User: The target is a bacterial endoribonuclease L-PSP: MSRDQERVQRIHSGGPWETEVGYSRAIRVGDRVLVSGTTAARGDDEPIPADAGQQARMAIETIATALEQAGAQLADVVRVRLFVVDLPVNGEAVLAAHGDTLGAVRPVISTLGVAALVDPRLKVEIEVEAIAGSGDVYEG
The starting antibody Fv is: VH: QVQLQESGAEVMKPGASVKISCKATGYNIRLYAMEWMKQRPGGGLEYIGEILLLLRRIYYNEKFKGKATFTADTSSNTAYMQLSSLTSEDSAVYYCARLATEGEYWGQGTTLTVSS VL: DIELTQSPATLSVTPGDSVSLSCRASQSVSNYLHWYQQKSHEPPRLLIKYATKLESGIPSRFSGSGSGTDFTLSINSVETEDFGMYFCGQRREEPITFGGGTKLEIK
Where does it sit?

Advisor: Its heavy-chain loops meet a mostly helical target surface, including Gln54, Arg57, Glu61, Glu68, Ala96 and Asp100. Numbering is sequential along each chain. All structures and binding effects here are model predictions, not experimental findings.

User: Heavy-chain Tyr27 grazes target Gln54, and heavy-chain Leu55 grazes target Leu74 and Thr101. How do Tyr27Thr and Leu55Tyr together affect complex formation?

Advisor: It is predicted to be strongly disfavoured. No reliable pose emerges, and either edit could be responsible.

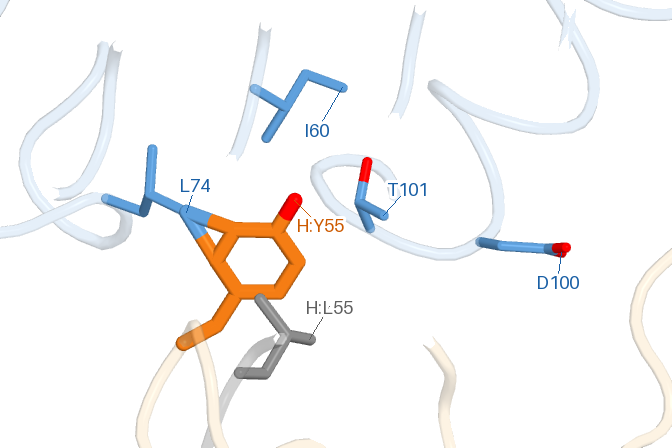
Heavy-chain Leu55Tyr near target Leu74 and Thr101, with the old side chain gray, the new one orange and target residues blue. In every panel, a dashed line is a polar contact in that particular model; the text follows the consensus of the predictions, so the two can differ.

User: Heavy-chain Arg30 forms salt bridges with target Glu46 and Glu61, close to target Arg42. Does Arg30Asp weaken or strengthen binding?

Advisor: It sharply weakens predicted binding, leaving the pose uncertain. Aspartate presumably replaces attraction to both glutamates with repulsion.

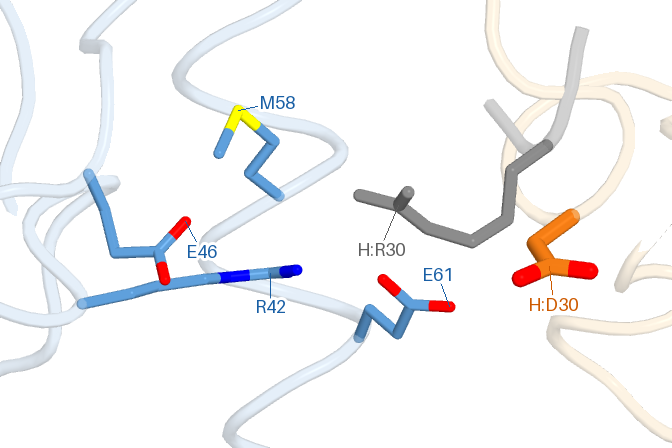
Heavy-chain Arg30Asp with target Arg42, Glu46 and Glu61.

User: With heavy-chain Arg30Thr at that same salt-bridging position, how does the mutant compare with the parent sequence?

Advisor: It is predicted to bind far worse, without a dependable pose. Threonine is neutral, so losing arginine's charge and reach seems damaging enough.

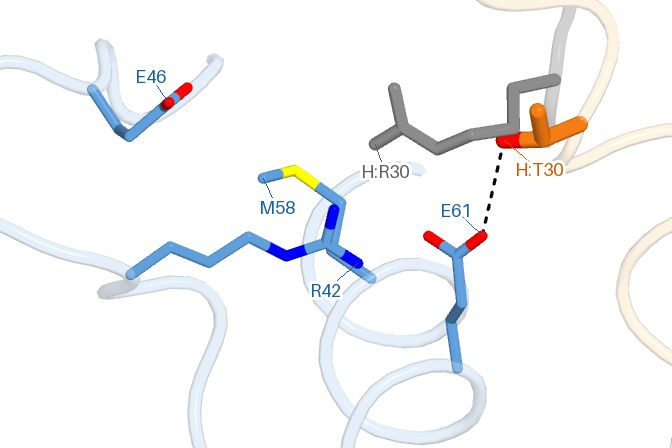
Heavy-chain Arg30Thr with target Glu46 and Glu61.

User: What does heavy-chain Tyr27Arg, replacing the ring that grazes target Gln54, do to complex formation?

Advisor: It is predicted to be heavily disfavoured, with no settled pose. So faint a contact doesn't explain this; the ring may support the shape of CDR-H1.

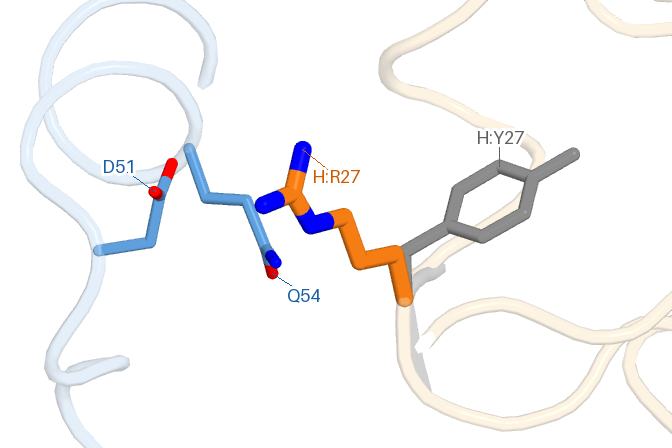
Heavy-chain Tyr27Arg laid onto the parent's pose, with target Asp51 and Gln54.

User: Heavy-chain Tyr32 rests against target Gln54 and Arg57. Does Tyr32Ser, combined with heavy-chain Arg30Tyr at the glutamate pair, weaken or strengthen binding?

Advisor: It greatly weakens modelled binding, and the placement is unreliable. The mutant gives up both a positive charge and a broad packing surface, though their shares can't be separated.

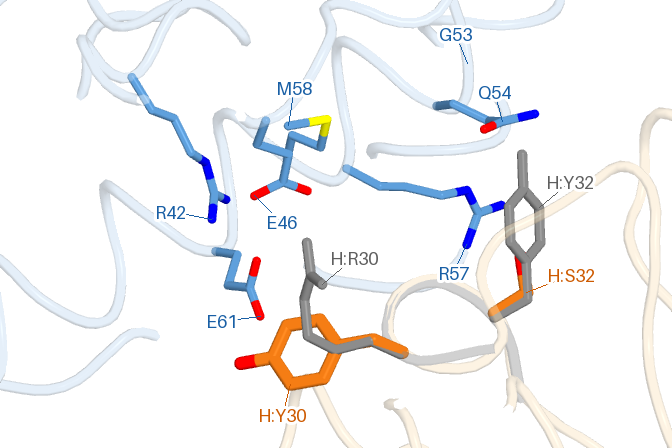
Heavy-chain Arg30Tyr and Tyr32Ser laid onto the parent's pose, with target Glu46, Gln54, Arg57 and Glu61.

User: How does heavy-chain Tyr32Glu, at the position facing target Gln54 and Arg57, compare with the parent sequence?

Advisor: It is expected to bind much worse, with no trustworthy pose. Glutamate could in principle pair with Arg57, but apparently cannot replace the ring's packing.

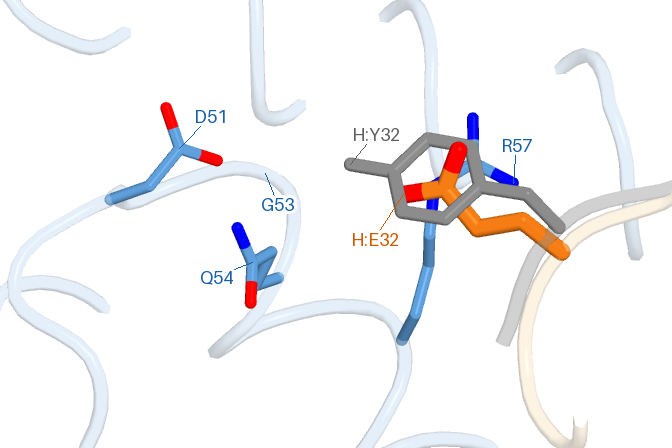
Heavy-chain Tyr32Glu laid onto the parent's pose, with target Gln54 and Arg57.

User: What about complex formation with heavy-chain Tyr32Leu against those same two residues?

Advisor: It is predicted to be strongly disfavoured, and the pose is unresolved. Hydrophobicity alone seems insufficient, as leucine lacks tyrosine's flat face and hydroxyl.

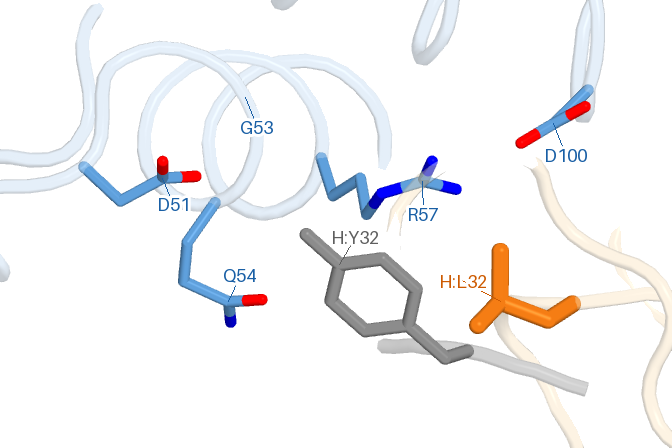
Heavy-chain Tyr32Leu with target Gln54 and Arg57.

User: Heavy-chain Glu102 forms a salt bridge with target Arg57 and touches Ala96, close to Asp100. Does Glu102Leu plus heavy-chain Arg30Thr weaken or strengthen binding?

Advisor: It weakens predicted binding severely, with no clear pose. Arg30Thr already does that alone, so this says little about Glu102Leu.

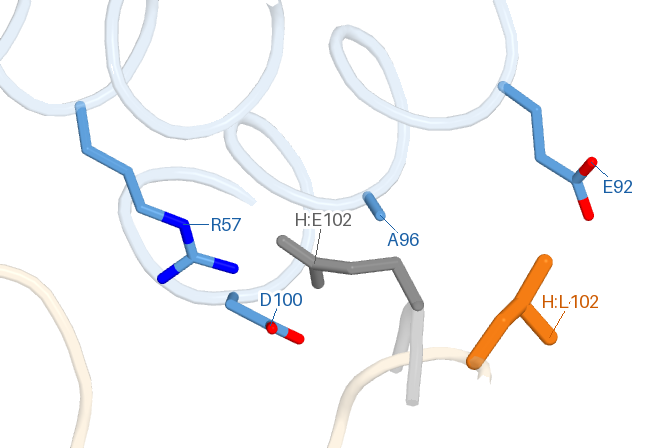
Heavy-chain Glu102Leu laid onto the parent's pose, with target Arg57, Ala96 and Asp100.

User: With heavy-chain Tyr32Lys replacing the ring on target Gln54 and Arg57, how does the mutant compare?

Advisor: It is predicted to bind far worse than the parent sequence, without a credible pose. Arg57 may repel lysine, but acidic and neutral replacements suffer too, pointing to the lost ring.

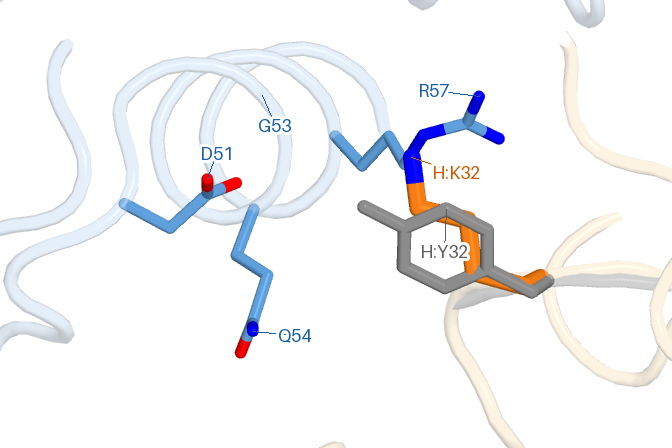
Heavy-chain Tyr32Lys laid onto the parent's pose, with target Gln54 and Arg57.

User: Heavy-chain Thr101 contacts target Ala96 and hydrogen-bonds to Asp100, while heavy-chain Leu55 brushes target Leu74 and Thr101. How do heavy-chain Leu55Phe and Thr101Ser affect complex formation?

Advisor: It is predicted to be greatly disfavoured. Phenylalanine lies more fully against target Leu74 and Thr101, while serine keeps the hydrogen bonds but loses Ala96. The missing methyl group may matter, or the larger ring may fit awkwardly; neither edit is isolated.

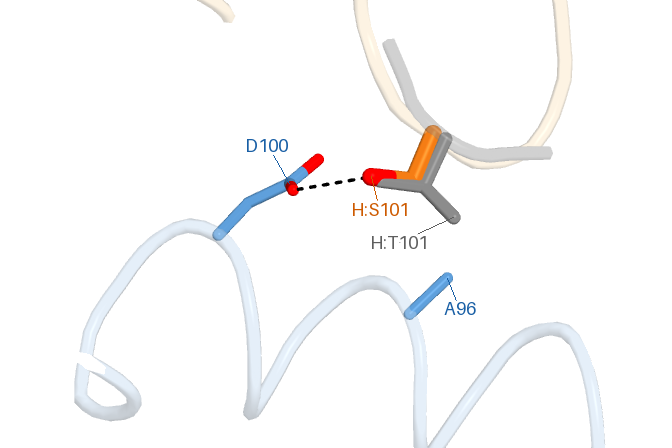
Heavy-chain Thr101Ser with target Ala96 and Asp100.

User: Neither heavy-chain Gly103 nor light-chain Arg91 makes steady target contact. Do Gly103Thr and Arg91Lys together weaken or strengthen binding?

Advisor: They strengthen predicted binding, and both enter the parent sequence. Neither new residue engages the target, so contacts don't explain the gain. Threonine might stiffen CDR-H3, but either edit could deserve the credit.

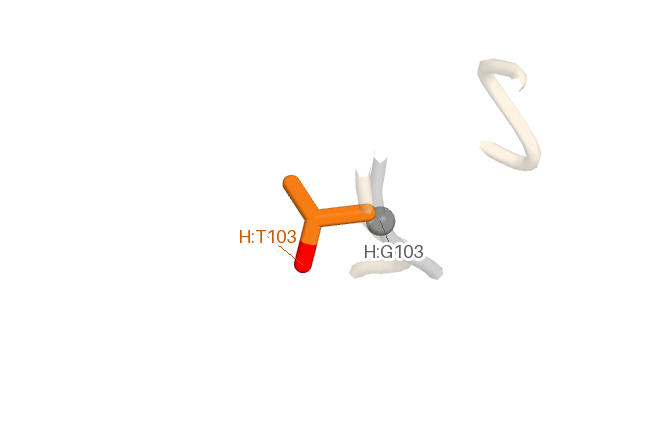
Heavy-chain Gly103Thr, with no target residue close enough to draw.

User: How does heavy-chain Arg30Pro, replacing the partner of target Glu46 and Glu61, compare with this new parent sequence?

Advisor: It is predicted to bind much worse, with an uncertain pose. Like the other replacements here, proline cannot form the salt bridges, which is the likely cause.

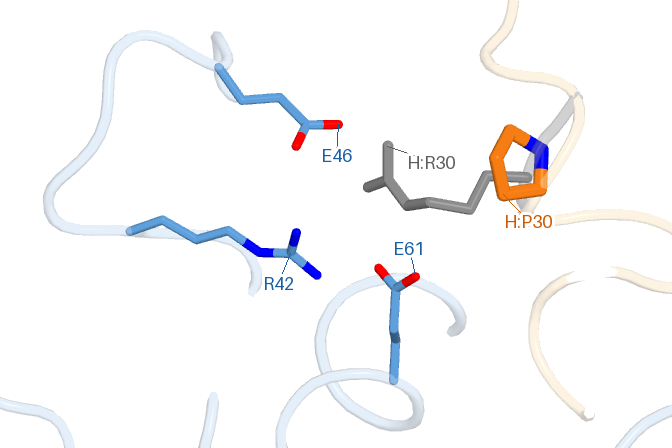
Heavy-chain Arg30Pro laid onto the parent's pose, with target Glu46 and Glu61.

User: Heavy-chain Arg56 forms a salt bridge with target Glu68, and heavy-chain Thr101 meets target Ala96 and Asp100. What do Arg56Lys and Thr101Tyr do to complex formation?

Advisor: It is predicted to be heavily disfavoured. Lysine loses Glu68 and only skims target Gln73. Tyrosine keeps Ala96 and the backbone hydrogen bond to Asp100, trading the other bond for one to target Glu92. Either lost interaction may outweigh that addition.

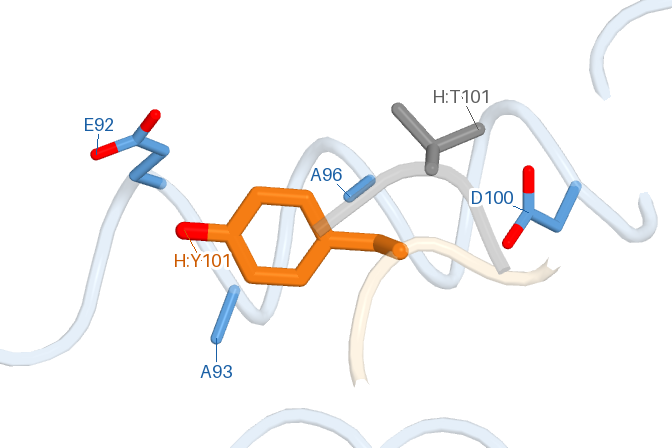
Heavy-chain Thr101Tyr with target Glu92, Ala96 and Asp100.

User: Heavy-chain Leu52 has no lasting target contact. Does Leu52Phe weaken or strengthen binding?

Advisor: It strengthens predicted binding and joins the parent sequence. The ring lightly touches target Arg57, Asp100 and Thr101, and heavy-chain Leu55 now settles against target Thr101. Heavy-chain Glu102 gains contact with target Ala93, losing both its Arg57 salt bridge and its unfavourable closeness to Asp100. The benefit may come from this wider repacking.

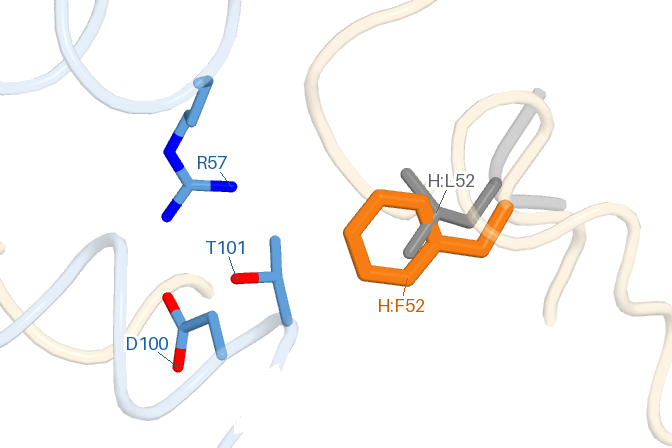
Heavy-chain Leu52Phe with target Arg57, Asp100 and Thr101.

User: Heavy-chain Leu54 nestles against target Arg57, Glu61 and Thr101. How does Leu54Arg compare with the parent sequence?

Advisor: It is expected to bind far worse, with no reliable pose. A long, charged side chain probably fits poorly beside Arg57, despite the nearby Glu61.

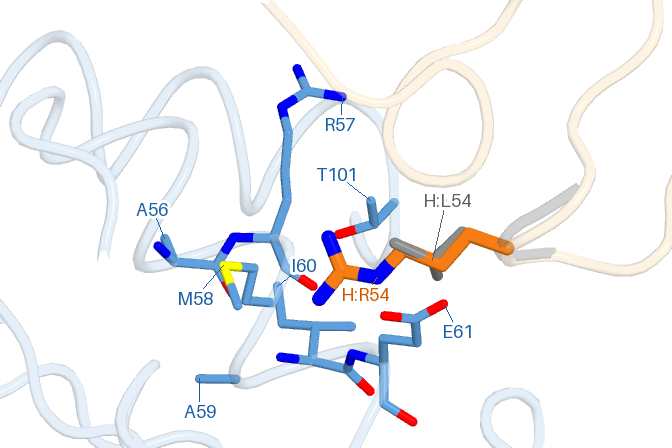
Heavy-chain Leu54Arg laid onto the parent's pose, with target Arg57, Glu61 and Thr101.

User: Which design is best overall?

Advisor: The one carrying heavy-chain Leu52Phe and Gly103Thr with light-chain Arg91Lys. It is predicted to bind far better than the starting antibody, with a confidently modelled interface: VH: QVQLQESGAEVMKPGASVKISCKATGYNIRLYAMEWMKQRPGGGLEYIGEIFLLLRRIYYNEKFKGKATFTADTSSNTAYMQLSSLTSEDSAVYYCARLATETEYWGQGTTLTVSS VL: DIELTQSPATLSVTPGDSVSLSCRASQSVSNYLHWYQQKSHEPPRLLIKYATKLESGIPSRFSGSGSGTDFTLSINSVETEDFGMYFCGQKREEPITFGGGTKLEIK

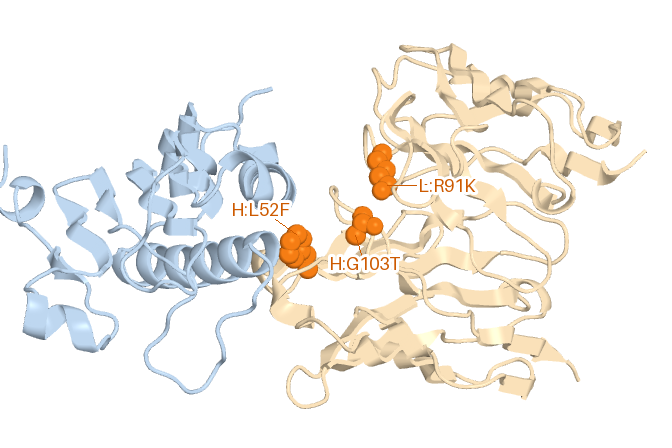
The final complex, with the target pale blue, the binder pale orange and side chains that differ from the start as orange spheres.

User: What does this target want from a binder?

Advisor: The predictions favour an interface carried by the heavy chain. Heavy-chain Arg30 supplies a long, positive side chain for target Glu46 and Glu61. Around target Arg57, they favour aromatic and hydrophobic packing from heavy-chain Tyr32 and Leu54, with Phe52 at the edge. Heavy-chain Leu31 also lies there, adding a backbone hydrogen bond, though it is never varied.

Heavy-chain Arg56 pairs with target Glu68, heavy-chain Thr101 hydrogen-bonds to target Asp100, and heavy-chain Leu55 rests on target Thr101. Keeping these looks prudent, but the evidence comes only from paired edits.

In the heavy chain, the predictions argue against removing the charge at 30, losing the rings at 27 and 32, or putting arginine at 54. The predicted gains come from positions with no steady target contact beforehand, while the central contacts keep their side chains.